Designing a minibinder for a mycobacterial protein

The target is the 2,4-diaminopentanoate dehydrogenase C-terminal domain-containing protein from Mycobacterium.

Target sequence: MALYASGIEPGFAADYPPLVLSTQSSSIEEIHALEIGLYDDYGVADFMSNALGFGRPLDYQPWMGFPGAIAGDWQGQLRLLADALGIQLREIRETFDRAVTNRTLNVAMGTIEAGTCAGIRMQAIGLSEDGREVIVIEHVTRLAHDVAPHWPSGIGDLSYRIVITGEPDIECTMAATLRDPRRAGIPGMTSGAGAMVATRSPAEQT

Starting binder: MEERVQEVIEFIREQDPDEVIRIARKRDPEGMLHVIIFAMKNGKEAIAFIVDEDGNVSVIPFTMEEVEEILNS

Computed backbone of the complex, before any changes:
């Protein structure tokens, strides 16, 4: 068995689209790649509860909140983007924010009581040598669309957004809707050592 | 690496002292050592922390079939 998968994948928005869109840029100050998803169909309850913190009060410490876990999962993609764009990263930081539902939700993982976590927002942030945020990979994940209304909102149940700040400023939003939701994996999730996560893109499956 | 492994074990125990923990040590094809720390209280699924030689940490869900495959390889 070969071990070559690690953590939650950063997803499609952090892969080729920033590189393709940047061909239109004469200068780039920042790239922000977002995945915005609804996880109401994901039924891996232990991971959802223990690792992501869904359904837990906010004083619970999700396992993805272990220091370095988010950066450990996503720093490879941050560095790959930086190298392709000629950007030197001095530091990688991570953030993990949570939001509660104000109502009871009934989703695939179970019943989520009002006042418990129903939204997570994870970032890995590449800082340039002068301390500016130059590449940000972000996932905003909700169990219902009305959770955390001030966080980035997508189109439908799965959206990718690429924001390039520079000359010119570019924003691209893509939305995907599957005809058969049972074929959809949860975007950015991986399973098992040496296994590729079932993802949105067939090219990421091998 | 061993200090990070102990931090992970302590973190899991603080979250649930009754977690069943199993540990595997595997080298990837490039020769880097990974310590895989499985937490599997319910017997249906596991959540693993993977710590590499550089101290990087990942958190990955595993099925019990995948856990057995790693432990038996």
């Amino acid at each position: 068995m070969a071990l070559y998968a690690s953590g939650i994948e950063p997803g499609f928005a952090a892969d080729y689209p920033p590189l393709v869109l940047s061909t239109q840029s004469s200068s780039i100050e920042e790239i922000h790649a977002l995945e915005i998803g609804l996880y109401d169909d994901y039924g891996v309850a232990d991971f959802m509860s223990n690792a992501l913190g869904f359904g837990r009060p906010l004083d619970y410490q999700p396992w993805m909140g272990f220091p370095g876990a988010i950066a450990g999962d996503w720093q490879g993609q941050l560095r790959l983007l930086a190298d392709a764009l000629g950007i030197q990263l001095r530091e990688i930081r991570e953030t993990f924010d949570r939001a509660v539902t104000n109502r009871t939700l009934n989703v695939a993982m179970g019943t989520i009581e009002a006042g418990t976590c129903a939204g997570i927002r994870m970032q890995a942030i590449g800082l340039s040598e002068d301390g500016r945020e130059v590449i940000v990979i972000e996932h905003v994940t909700r169990l219902a669309h009305d959770v955390a209304p001030h966080w980035p909102s997508g189109i439908g149940d799965l959206s990718y957004r690429i924001v390039i700040t520079g000359e010119p400023d570019i924003e691209c939003t893509m939305a995907a809707t599957l005809r058969d939701p049972r074929r959809a994996g949860i975007p950015g999730m991986t399973s098992g050592a040496g296994a590729m996560v079932a993802t949105r893109s067939p090219a990421e499956q091998t | 690496m061993e200090e990070r492994v102990q931090e992970v074990i302590e973190f899991i125990r603080e979250q649930d002292p009754d977690e069943v923990i199993r540990i595997a040590r595997k080298r990837d094809p490039e020769g880097m050592l990974h310590v895989i720390i499985f937490a599997m209280k319910n017997g249906k699924e596991a959540i693993a922390f993977i710590v590499d030689e550089d101290g990087n940490v990942s958190v990955i869900p595993f099925t019990m079939e995948e856990v057995e495959e790693i432990l038996n390889s």

All structures and binding effects here are computed, not measured, and may be mistaken.

1. Say we engineer Ala39Pro into the binder: gain, loss, or no real change in binding? Prediction: a gain. Ala39, in the second strand, rests against target Trp63, while proline makes no lasting contact. The binder repositions, bringing its first helix into new contacts with target Tyr60, Trp63 and Phe66. The benefit may come from this new seating. Pro39 is carried forward.

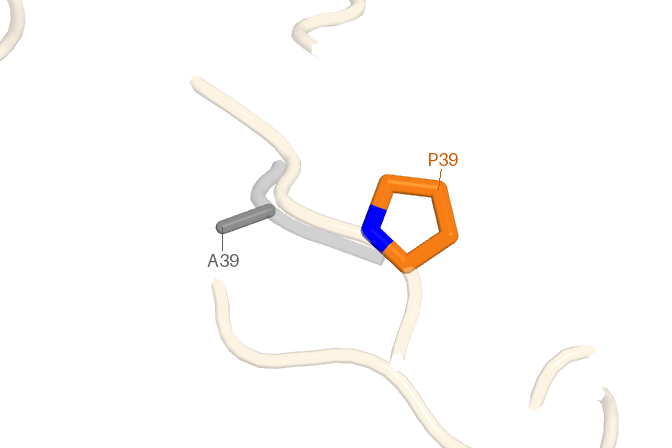
Ala39Pro, with the old side chain gray and the new one orange; target residues are blue in close-ups, though none is near enough to appear here. Dashes in these pictures mark polar contacts in a single prediction; the description keeps to bonds found in a majority of the models.

2. What is the net effect on binding when the best design so far takes Phe38Pro? Prediction: a large loss. Phe38 touches target Trp63, and the variant cannot be placed reliably on the target. Proline removes an aromatic ring and a backbone hydrogen-bond donor, probably disturbing the second strand, which already holds Pro39.

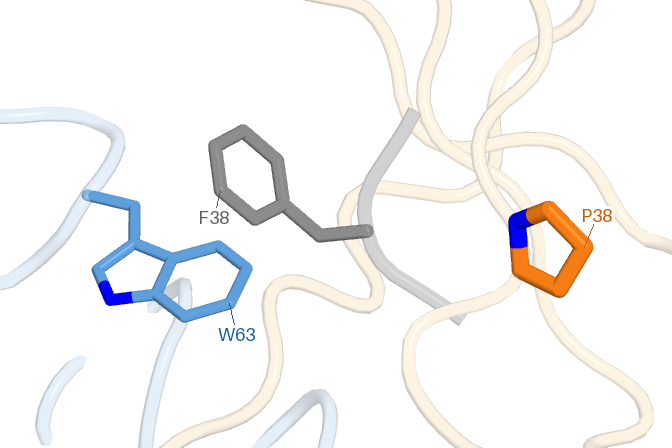
Phe38Pro beside target Trp63.

3. Evaluate Ile12Met + Glu30Ile + Ile70Phe: better binder, worse, or equivalent? Prediction: much worse. Met12 touches target Trp63 as isoleucine does, and positions 30 and 70 make no lasting contact before or after. The binder moves, and its Gln15 loses hold of target Tyr60 and Gln61. That may explain the drop, but no single mutation can be blamed.

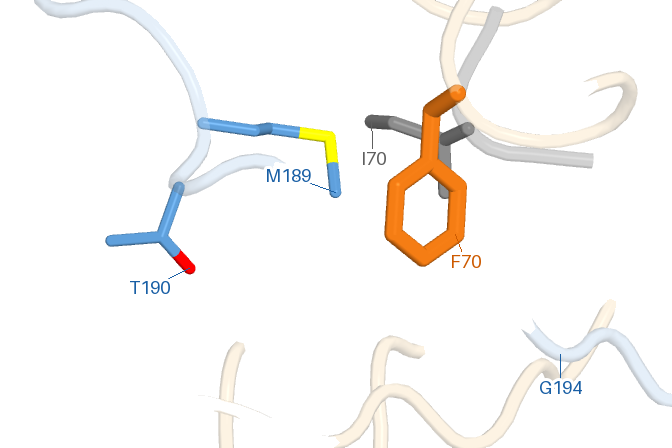
Ile70Phe with target Met189, Thr190 and Gly194.

4. Suppose we are considering ordering Phe11Gln + Asp16Leu + Phe49Tyr. Does it bind better or worse than the best design so far? Prediction: far worse, with no dependable binding arrangement. Before mutation, the binder's Phe11 and Phe49 both lie against target Trp63 and Phe66. Its Asp16 forms a salt bridge with target Arg56 and hydrogen bonds with Tyr60 and Trp63. Making the hydrophobic pair more polar could hurt, as could removing the charge.

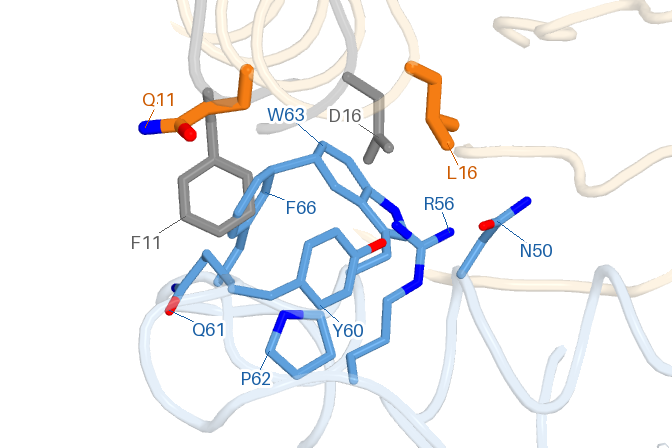
Phe11Gln + Asp16Leu with target Arg56, Tyr60, Trp63 and Phe66.

5. Would Glu19Tyr + Val20Ile + Met40Thr bind less well than the best design so far? Prediction: no, it would bind better. Loop position 19 keeps its contact with target Trp63, now through a ring that plausibly suits tryptophan better than a carboxylate does. Position 20 stays off the interface, and Thr40 gives up methionine's contacts with target Asp46 and Trp63. The binder resettles, with Pro39 reaching target Trp63 and Asn56 hydrogen-bonding to target Gln75. The mutations share the credit and are all kept.

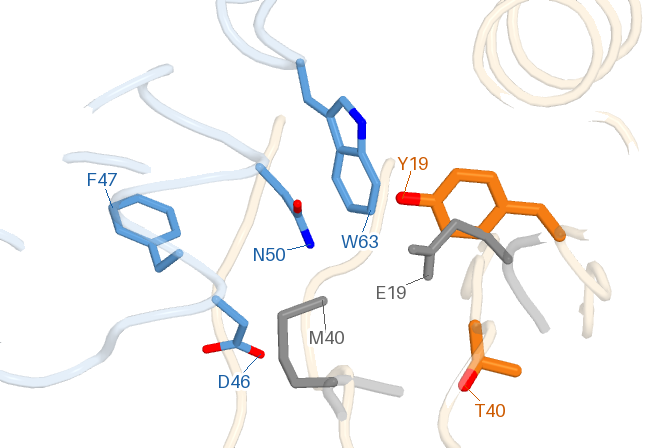
Glu19Tyr + Met40Thr with target Asp46, Phe47, Asn50 and Trp63.

6. Which way does affinity move with Arg27Tyr + Pro61Phe? Prediction: sharply downward. In the best design so far, Arg27 touches target Thr206, and Pro61, in the fourth strand, sits against target Phe47. The variant finds no convincing placement. Phenylalanine may be too bulky for proline's spot, though the change at 27 could also be responsible.

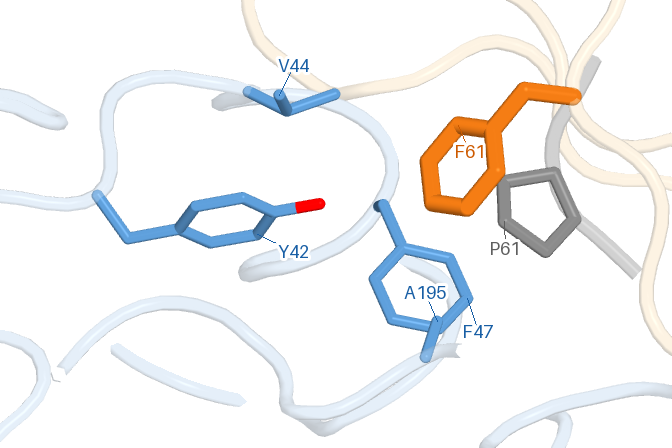
Pro61Phe with target Tyr42, Val44, Phe47 and Ala195.

7. Say we introduce Asp16Trp: gain, loss, or no real change? Prediction: a large loss. Asp16, in a loop, by now has no stable contact, whereas tryptophan reaches target Asn50, Arg56, Tyr60 and Trp63. The binder shifts, however: Pro39 leaves target Trp63, and Glu66 loses its salt bridge to target Arg200. The big ring seems to gain local contact at the expense of the overall fit.

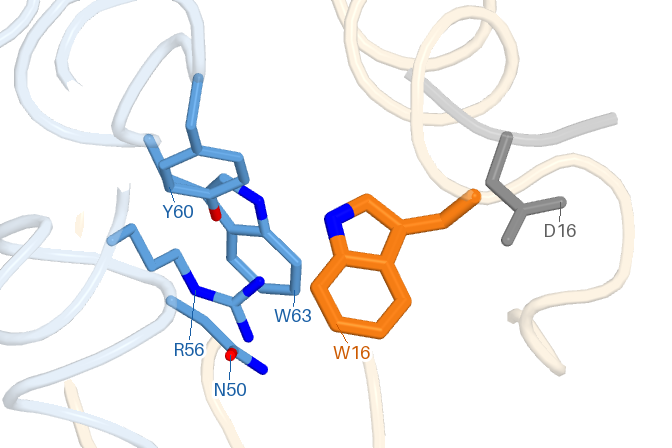
Asp16Trp with target Asn50, Arg56, Tyr60 and Trp63.

8. What is the net effect of Phe49His + Val57Tyr + Ser58Pro on binding? Prediction: a large loss, leaving the complex without a trustworthy arrangement. The original Phe49 and Val57 both meet target Phe66, and Ser58 hydrogen-bonds to target Asp73. Added polarity at 49, bulk at 57 and a proline within the fourth strand are all plausible causes.

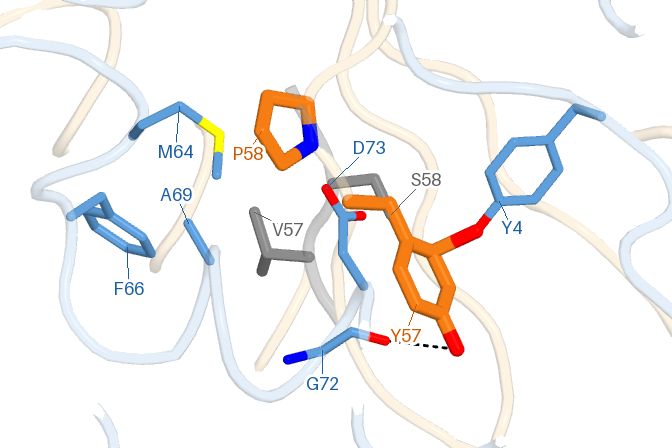
Val57Tyr + Ser58Pro with target Met64, Phe66, Ala69 and Asp73.

9. Evaluate Ile47Thr + Ile60Glu: better, worse, or equivalent? Prediction: a better binder. Thr47, in the third strand, retains isoleucine's contacts with target Phe47 and Trp63 and adds a backbone hydrogen bond with target Asp46. Ile60 lies against target Ser6 and Gly7; glutamate instead hydrogen-bonds to the Gly7 backbone. These bonds may outweigh the costs: Glu60 approaches the like-charged target Asp73, and the repositioned binder loses Ser58's hydrogen bond and Glu66's salt bridge. Both mutations are carried forward.

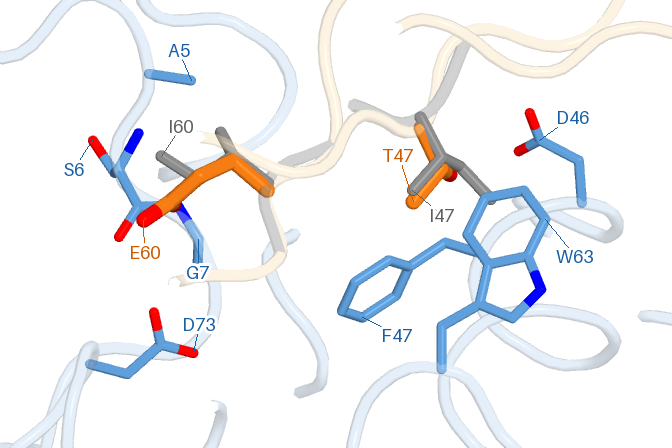
Ile47Thr + Ile60Glu with target Gly7, Asp46, Phe47, Trp63 and Asp73.

10. If we ordered Gln15Ala + Lys26Gln, would it bind better or worse than the best design so far? Prediction: much worse. Gln15, in the first helix, leans on target Tyr60 and hydrogen-bonds to Trp63 and the Gln61 backbone. Alanine merely touches Trp63, and the binder moves. Position 26 makes no lasting contact either way, so losing the Gln15 amide is the likelier cause.

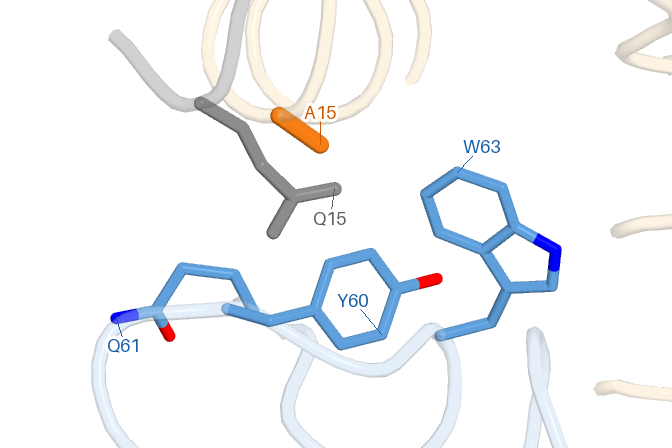
Gln15Ala with target Tyr60, Gln61 and Trp63.

11. Would Lys44Arg + Ser58Ala bind less well? Prediction: no, about as well. Either basic residue at loop position 44 only grazes target Asp46. Ser58 touches target Asp73, while alanine just brushes that residue, Ala69 and Gly72. With its hydrogen bond already gone, the serine apparently has little to lose. The best design so far is unchanged.

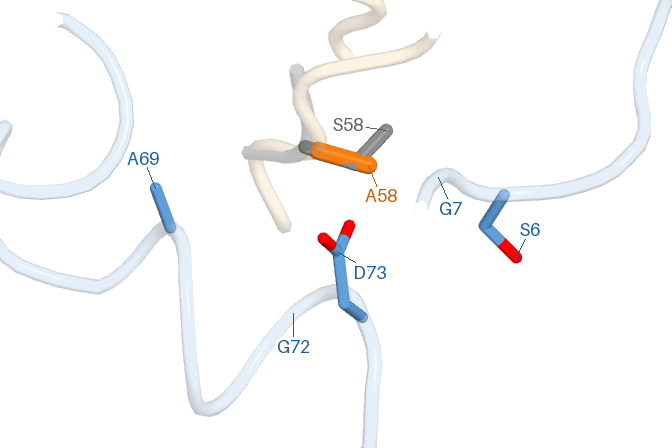
Ser58Ala with target Ala69, Gly72 and Asp73.

12. Which way does affinity move with Glu7Phe + Val57Tyr? Prediction: steeply downward. Glu7, in the first helix, lies against target Phe66, which phenylalanine hardly reaches. Tyr57 keeps valine's contact with Phe66 and extends to target Gly68. The binder shifts, and its Arg4 loses a hydrogen bond to the target Pro67 backbone. Both variants containing Tyr57 fare badly, suggesting crowding, although neither tests it alone.

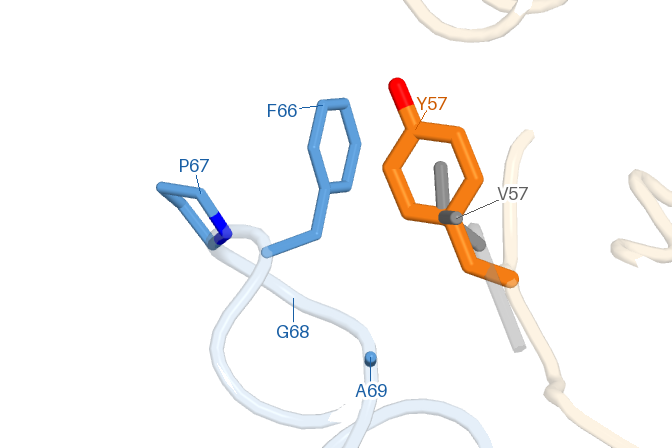
Val57Tyr with target Phe66, Pro67, Gly68 and Ala69.

13. Say we make Tyr19Phe: gain, loss, or no real change? Prediction: no real change. Both rings rest against target Trp63, although the binder adjusts its position and Glu60 comes to touch target Ser6. The tyrosine hydroxyl therefore appears dispensable. Tyr19 stays.

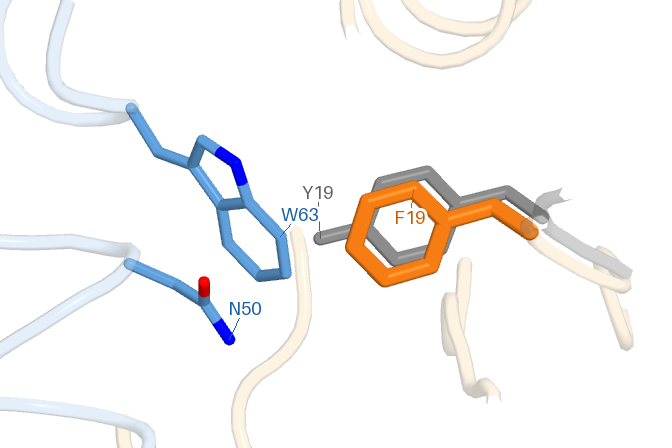
Tyr19Phe with target Asn50 and Trp63.

14. What is the net effect of Gln15Asn + Glu45Asp on binding? Prediction: a loss. Asn15 touches target Gln61 but makes neither of glutamine's hydrogen bonds, perhaps because it is a carbon shorter. Glu45 skims target Asp46 and Asn50, whereas aspartate meets target Val44. As the binder moves, Asp16 gains hydrogen bonds to target Tyr60 and Trp63, possibly softening the loss, but Ala46 loses its backbone bond with target Asp46.

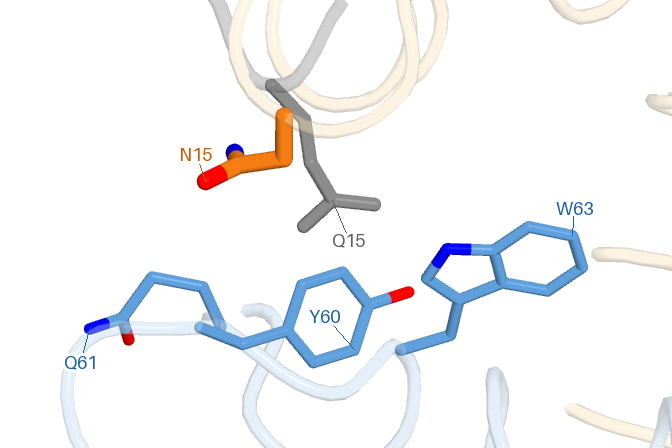
Gln15Asn with target Tyr60, Gln61 and Trp63.

15. Evaluate Pro29Glu + Glu30Gln + Phe62Tyr: better, worse, or equivalent? Prediction: equivalent. These loop positions make no lasting target contact before or after, which probably explains their tolerance. The binder's Glu45 gains a contact with target Asp46, to no evident benefit, and the mutations are not kept.

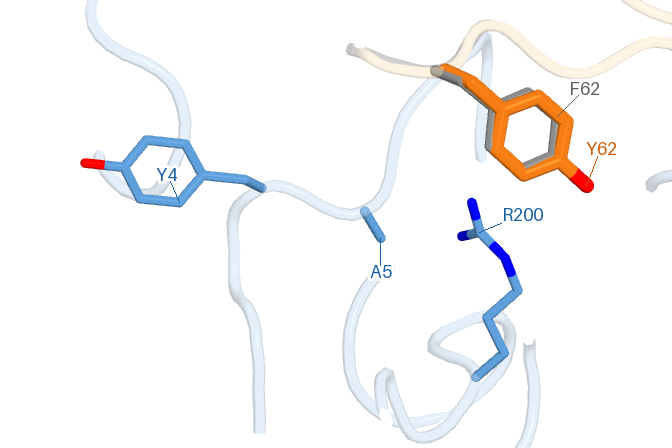
Phe62Tyr with target Tyr4, Ala5 and Arg200.

The best design overall is variant 9, which combines Glu19Tyr + Val20Ile + Ala39Pro + Met40Thr + Ile47Thr + Ile60Glu. It is predicted to bind far better than the starting binder, and its interface is modelled with confidence.

Final binder: MEERVQEVIEFIREQDPDYIIRIARKRDPEGMLHVIIFPTKNGKEATAFIVDEDGNVSVEPFTMEEVEEILNS

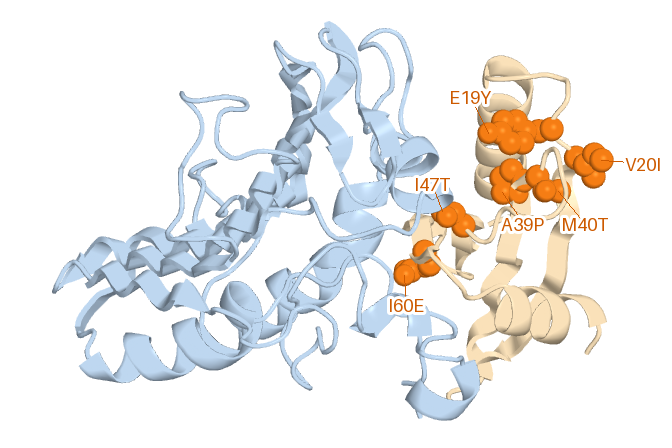
The final complex, with the target pale blue, the binder pale orange and the side chains changed from the start as orange spheres.

The predictions favor a binder that covers target Trp63 and Phe66 with largely hydrophobic side chains. Binder Phe11 and Phe49 touch both. Pro39, Val59 and an aromatic ring at 19, either tyrosine or phenylalanine, meet Trp63, while the compact Val8 and Val57 meet Phe66. Binder Thr47 and Pro61 cover target Phe47.

Around this core, the predictions favor polar groups with the right reach. Glutamine at binder position 15 bonds to target Gln61 and Trp63, and variants with shorter residues there do worse. Binder Arg4 and Glu60 bond to the target backbone at Pro67 and Gly7, Asn56 bonds to target Gln75, and Ala46 and Thr47 make backbone bonds with target Asp46.

The predictions argue against proline at binder position 38 and tryptophan at 16. Less certainly, since these changes come only in combinations, they discourage large rings at 7, 57 and 61, more polar residues at 11 and 49, and proline at 58. An added contact appears worthwhile only if the rest of the binder stays well seated.